The binder covered a mostly helical surface of a DUF86 domain-containing protein, where a hydrophobic patch was bordered by lysines and an arginine.

Target sequence: MDELLKAKLNTIETCLSWIKEQHQSGEWHENALVRKELLLNLEKACQASIDCTSQVISLKNFTPPKLAKEGFDMLENLGVVDRELSNHLKKMLAIRGLVSHDEKVKPAMIESFIINEVGCLGEFCRAIKKV

Starting minibinder, 94 residues: SRTDQLLATMEALVAEADRLVTRAERLFAQADQAEEDGDDAREERVWQQIFDTQADIVTTAEKFDHSLELYFEAGGEQVDVASIQESMEAVLAR

Structure prediction before any mutation:
Amino acid sequence: MDELLKAKLNTIETCLSWIKEQHQSGEWHENALVRKELLLNLEKACQASIDCTSQVISLKNFTPPKLAKEGFDMLENLGVVDRELSNHLKKMLAIRGLVSHDEKVKPAMIESFIINEVGCLGEFCRAIKKV
Amino acid sequence: SRTDQLLATMEALVAEADRLVTRAERLFAQADQAEEDGDDAREERVWQQIFDTQADIVTTAEKFDHSLELYFEAGGEQVDVASIQESMEAVLAR
């Protein structure tokens, strides 16, 4: 496996492990600093998934697009991810906007995002490993 | 000219970002109201709309950054785009 892909997949998996531990602990409900760290870890994993996408596209001899959502579309068109996974990955892009508004982000919103969206990053890692 | 077209594109992207950020501000207020009312189903639906809107804001910002890159590649000058850049920065900081 390409060394850059290995590094980015490790980043995603490390972030996911930390996020899962914090979600199970529940500390983030009472601690605004932990909630901010959750958002930052989600953003880091999201960025790493964008980087993986660009690298896979490059390794397939295409030019990676400038827009993150177009990169995910291209992975879907190439059959690397299915439509449902592509749509979840695009929704993950919201995290990059939410980090700048961390004081408005409530525990219920973070929990909804984790429950509904973060699992897609694990599926993404599995899909990239099959490339 | 190509630089004039890119300036117009960037101005349109600022207006789009303004509309999206304004929508996000309204949605945050609606989520706060749903929480106060104890309406968990409405709060969840509003949070999904917030997520979608924030993703659109991120994409709009990416489009702006790409247009700005193309503007300088085409020989555009900083003085002619500075006000537009400041407007986008202000919108995104809201």

The binder's second helix lay across this surface, placing W47, F51, Q54 and A55 against target L93, A94, G97, L98, M109 and F113. Acidic side chains on its first and second helices paired with target K66, K91, R96 and K106. All structures and binding effects here were predicted by computation, and none was measured. Each trial modified the best design so far, called the parent.

## Trial 1: position 48

Q to R at position 48 left predicted binding about the same, so the starting design remained the parent. On helix 2, the glutamine had hydrogen-bonded to target K91 and S112, whereas arginine found no lasting partner. Binder F51 and D52 also lost touch with K91, perhaps offset by new packing between binder I50 and target M109.

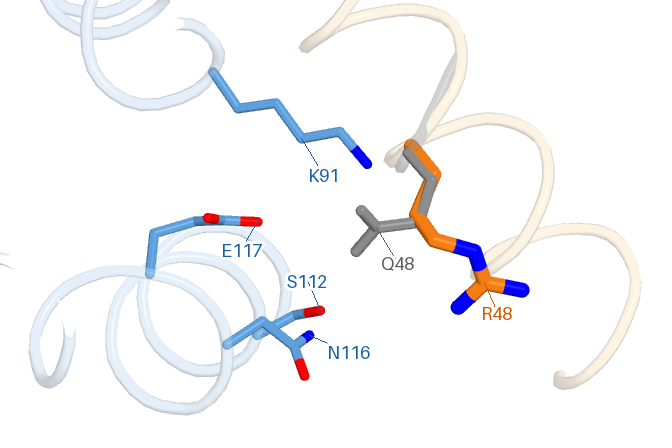
Q to R at position 48, with the old side chain gray, the new one orange, and target K91, S112, N116 and E117 blue. Only one of the repeated predictions is pictured each time, with dashes for its possible hydrogen bonds; some don't hold up in repeat predictions, and the text doesn't count them.

## Trial 2: position 62

E to I at position 62 was predicted to impair binding severely. This helix 2 glutamate had packed against target L67, hydrogen-bonded to the A68 backbone and formed a salt bridge with R96. Isoleucine cannot make those polar interactions, which may be why the variant could not be placed reliably.

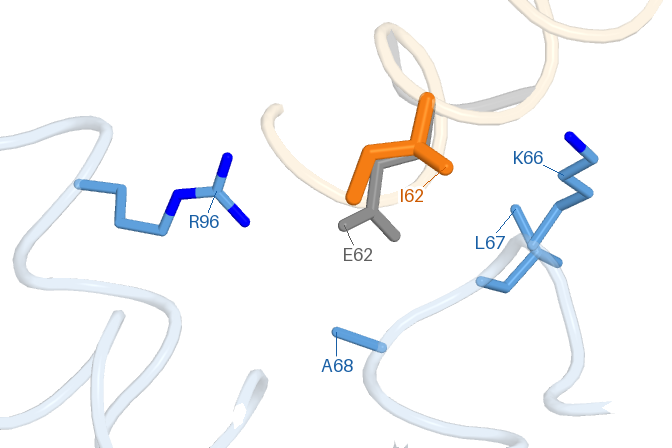
E to I at position 62, overlaid on the parent's pose, with target K66, L67, A68 and R96.

## Trial 3: position 41

With A to E at position 41, the variant outperformed the parent in silico and replaced it. Neither residue at this helix 2 position held a target contact. Elsewhere, binder I50 gained packing against target M109, and binder V58 against target L93. The benefit was presumably indirect, perhaps from added negative charge near a basic surface.

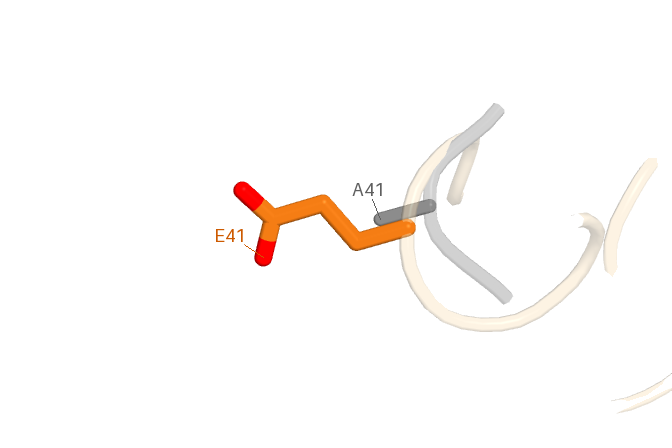
A to E at position 41, with no target residue near enough to show.

## Trial 4: positions 50 and 94

I to T at position 50, with R to Q at position 94, gave a poorer predicted binder. T50 still touched target M109, and the binder's terminal residue kept its backbone hydrogen bond to target K104. These unchanged contacts did not explain the decline, and neither mutation was tested alone.

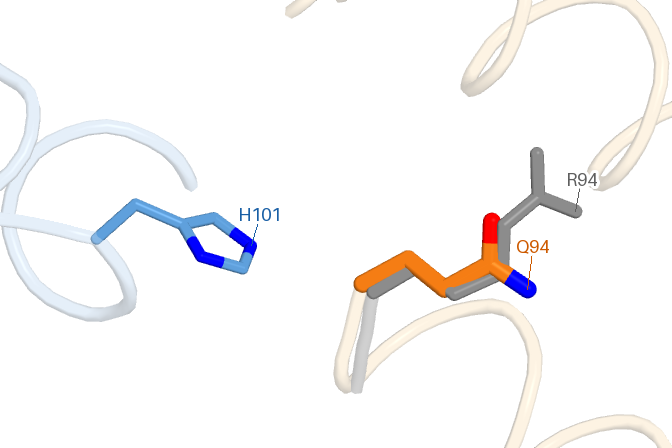
R to Q at position 94, with target H101.

## Trial 5: position 66

H to Y at position 66 was computed to be roughly neutral and was not kept. Either ring on helix 2 lay against target K66, suggesting that tyrosine simply did the same job. Binder E44 lost its hydrogen bond to target N116 without evident cost.

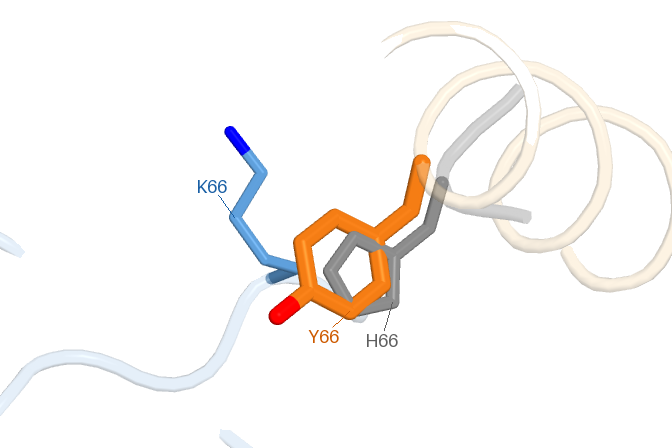
H to Y at position 66, beside target K66.

## Trial 6: positions 35 and 50

E to F at position 35 and I to F at position 50 together made the design far less likely to bind, by the model. In the parent, E35 on helix 1 paired with target K106, and I50 rested on target M109. The variant had no dependable bound arrangement. Lost charge pairing or aromatic crowding could have contributed, but the two effects could not be separated.

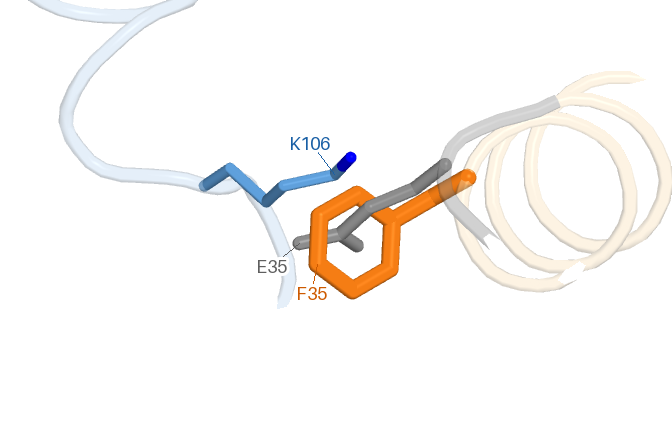
E to F at position 35, with target K106.

## Trial 7: position 62

E to W at position 62 was computed to be highly unfavorable. As with isoleucine, the binder's placement became uncertain. Both a branched aliphatic residue and a large aromatic one had now fared badly, pointing to the missing carboxylate, which had engaged target R96 and the A68 backbone.

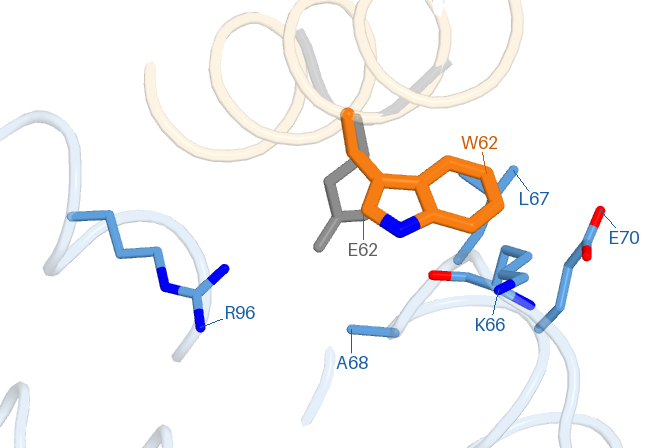
E to W at position 62, overlaid on the parent's pose, with target K66, L67, A68, E70 and R96.

## Trial 8: position 63

K to M at position 63 produced a much poorer predicted binder. Both side chains packed against target L67, so the local contact offered no explanation. Farther away, binder W47 traded target A108 for V105, binder F28 lost target M109, and binder E44 lost target N116. The binder may have shifted as a whole, though the cause was unclear.

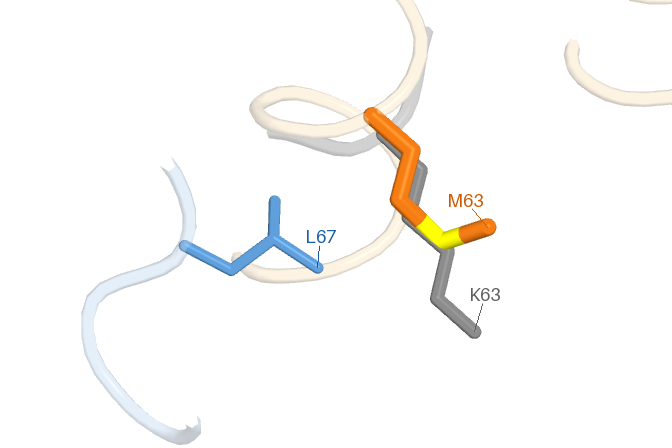
K to M at position 63, against target L67.

## Trial 9: position 51

The variant with F to Y at position 51 underperformed in silico. The ring, central on helix 2, still packed against target K91, L98 and F113, but its packing with M109 gave way to a hydrogen bond to that residue's backbone. Binder Q48 lost target S112, and binder V58 lost target L93. Accommodating a hydroxyl in this largely nonpolar site probably cost more than the new bond returned.

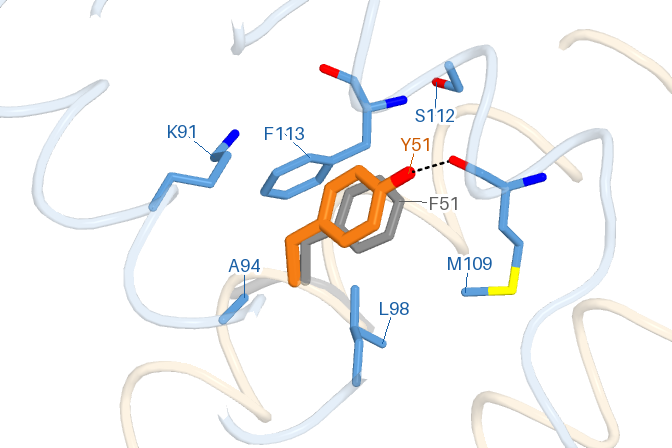
F to Y at position 51, among target K91, A94, L98, M109, S112 and F113.

## Trial 10: position 92

L to I at position 92 was predicted to impair binding. Both residues, on helix 3, only grazed target H101, yet binder I50 lost its packing with target M109, as did binder A55 with target L93. Isoleucine branches closer to the backbone and may have disturbed how the binder's helices fitted together.

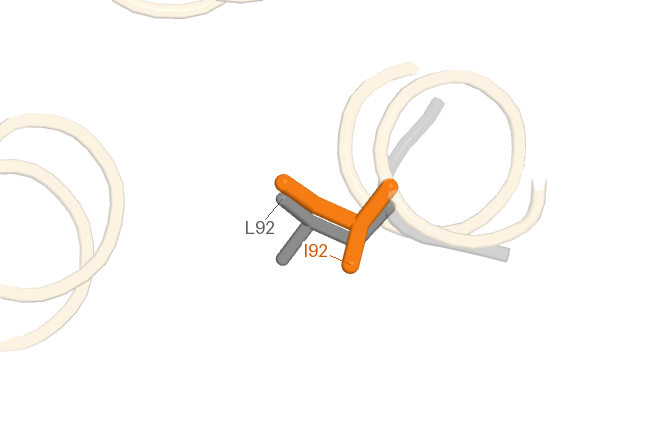
L to I at position 92, with no target residue close enough to draw.

## Trial 11: positions 47 and 62

Combining W to N at position 47 with E to Y at position 62 was computed to be unfavorable. Tryptophan had covered target A108, M109 and S112, while asparagine reached only M109. Tyrosine kept target L67 but lost the bonds to A68 and R96. Either loss could have mattered, and the contacts did not explain why the penalty was milder than for the earlier replacements of binder E62.

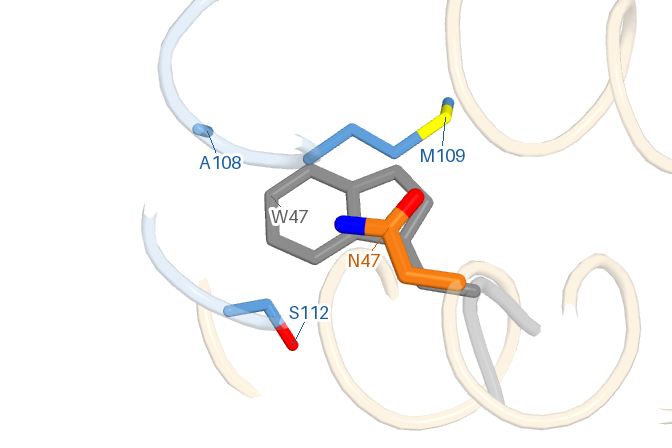
W to N at position 47, with target A108, M109 and S112.

## Trial 12: positions 51 and 93

F to L at position 51, with A to V at position 93, roughly matched the parent in silico and was not adopted. Leucine retained target K91 and F113 and gained A94, but gave up L98 and M109. Binder W47 picked up L98, possibly compensating, although some other contacts lapsed. On helix 3, valine lost alanine's marginal contact with target H101.

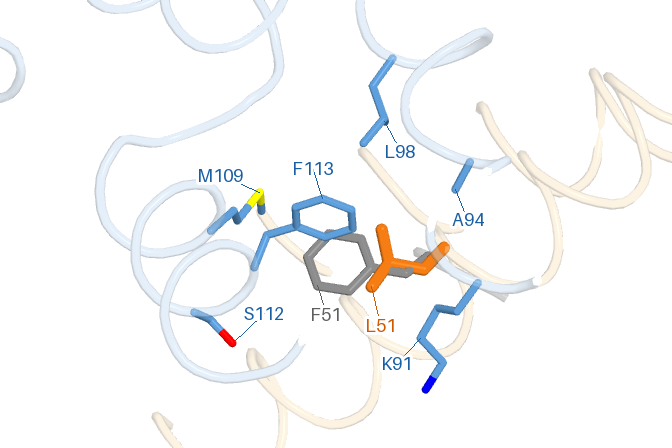
F to L at position 51, among target K91, A94, L98, M109, S112 and F113.

## Trial 13: positions 47 and 54

W to I at position 47 and Q to Y at position 54 were together predicted to improve binding, and both joined E41 in the new parent. Isoleucine held on to target A108 and M109, while binder F51 took up the contact with S112. Tyrosine kept glutamine's packing against target A94 and G97 and also reached L98. Alanine and glycine leave a shallow surface that plausibly suited a flat ring, but neither mutation could be credited alone.

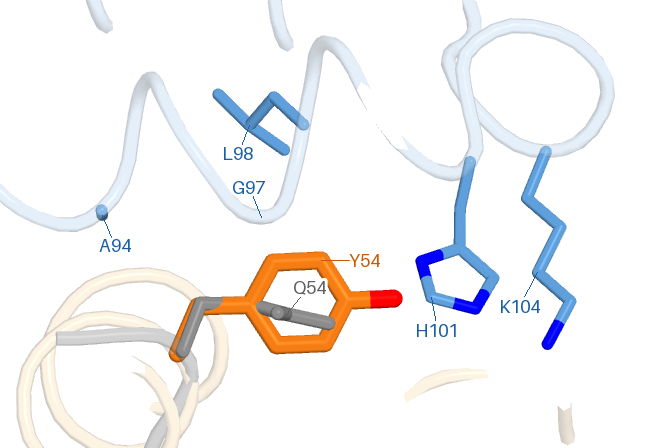
Q to Y at position 54, with target A94, G97, L98, H101 and K104.

## Trial 14: positions 35 and 92

E to Y at position 35 plus L to K at position 92 made little difference to predicted binding, and the parent stayed. Target K106 lost its salt bridges to binder E35 and D32, suggesting that these were dispensable here. Binder position 92 kept its backbone hydrogen bond to target H101, an interaction that needs no particular side chain.

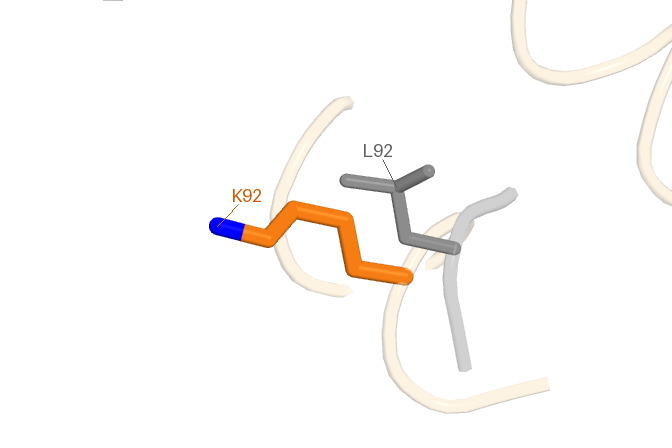
L to K at position 92, with no target residue near enough to appear.

## Trial 15: positions 35 and 69

With E to L at position 35 and E to Y at position 69, the design was about as likely to bind, by the model, and was set aside. The salt bridges to target K106 and K66 disappeared, and neither new residue made a persistent contact. Such peripheral ion pairs often contribute little because water competes for both charges.

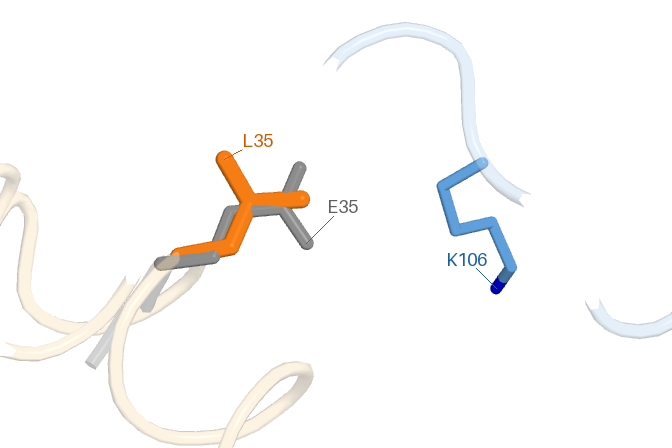
E to L at position 35, with target K106.

## Trial 16: positions 43 and 52

E to I at position 43 and D to L at position 52 were computed to be neutral as a pair and were not retained. Isoleucine lost a faint contact with target A108. Leucine replaced the salt bridge to target K91 with packing, plausibly along the lysine's hydrocarbon stem, and binder A31 gained contact with target K106.

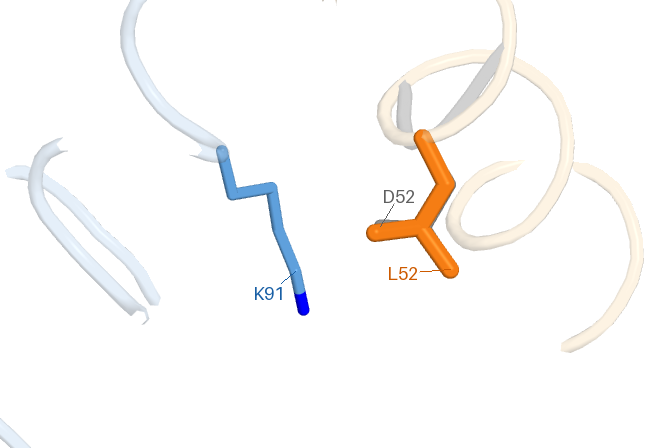
D to L at position 52, beside target K91.

## Trial 17: position 58

V to I at position 58 gave a comparable predicted binder, leaving the parent in place. Valine on helix 2 had touched target L93 and R96, whereas isoleucine touched only R96. The extra carbon apparently added no useful packing.

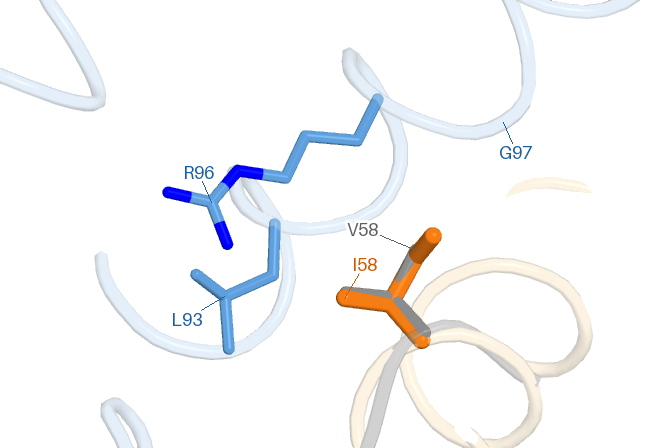
V to I at position 58, with target L93, R96 and G97.

## Trial 18: position 69

E to D at position 69 scarcely changed predicted binding and was not carried forward. The shorter acid lost the salt bridge to target K66, again suggesting that this pair mattered little. Elsewhere, binder Y54 gained packing against target H101.

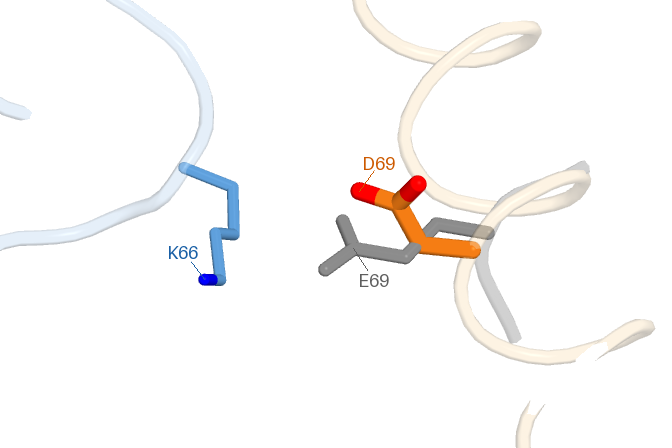
E to D at position 69, with target K66.

## What the predictions favored

The best design came from trial 13 and far outperformed the start in silico. It carried A to E at position 41, W to I at position 47 and Q to Y at position 54, and its interface was modelled with confidence.

Final sequence: SRTDQLLATMEALVAEADRLVTRAERLFAQADQAEEDGDDEREERVIQQIFDTYADIVTTAEKFDHSLELYFEAGGEQVDVASIQESMEAVLAR

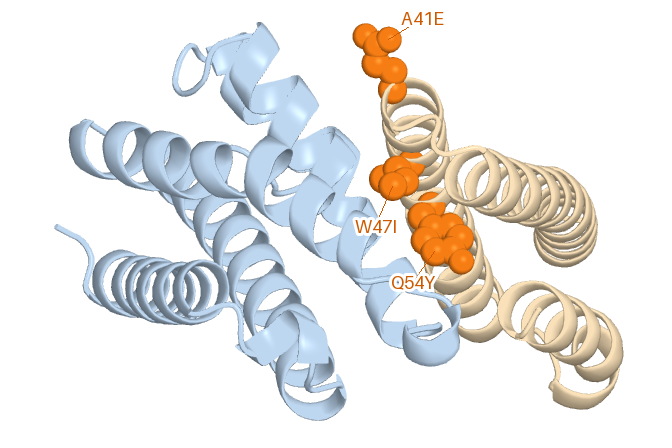
The final complex, with the target pale blue, the binder pale orange and side chains that differ from the start as orange spheres.

The predictions favored a second helix combining hydrophobic packing with a polar anchor. That anchor was binder E62, engaging target R96 and the A68 backbone, and every variant lacking it fared worse. Over the hydrophobic patch, the preferred binder combination was I47 and I50 against target M109, F51 against L98 and F113, and Y54 across A94 and G97. Position 51 seemed to need a nonpolar side chain, since leucine was tolerated in a double mutant while tyrosine was unfavorable. Binder E41, K63 and L92 were preferred to alanine, methionine and isoleucine respectively, for reasons their direct contacts did not reveal.

The salt bridges from binder positions 35, 52 and 69 appeared replaceable, and positions 48, 58 and 66 tolerated the mutations tried. The changes to avoid, by these predictions, were removing the carboxylate at 62, putting methionine at 63, adding a hydroxyl at 51, and introducing phenylalanines at 35 and 50 together.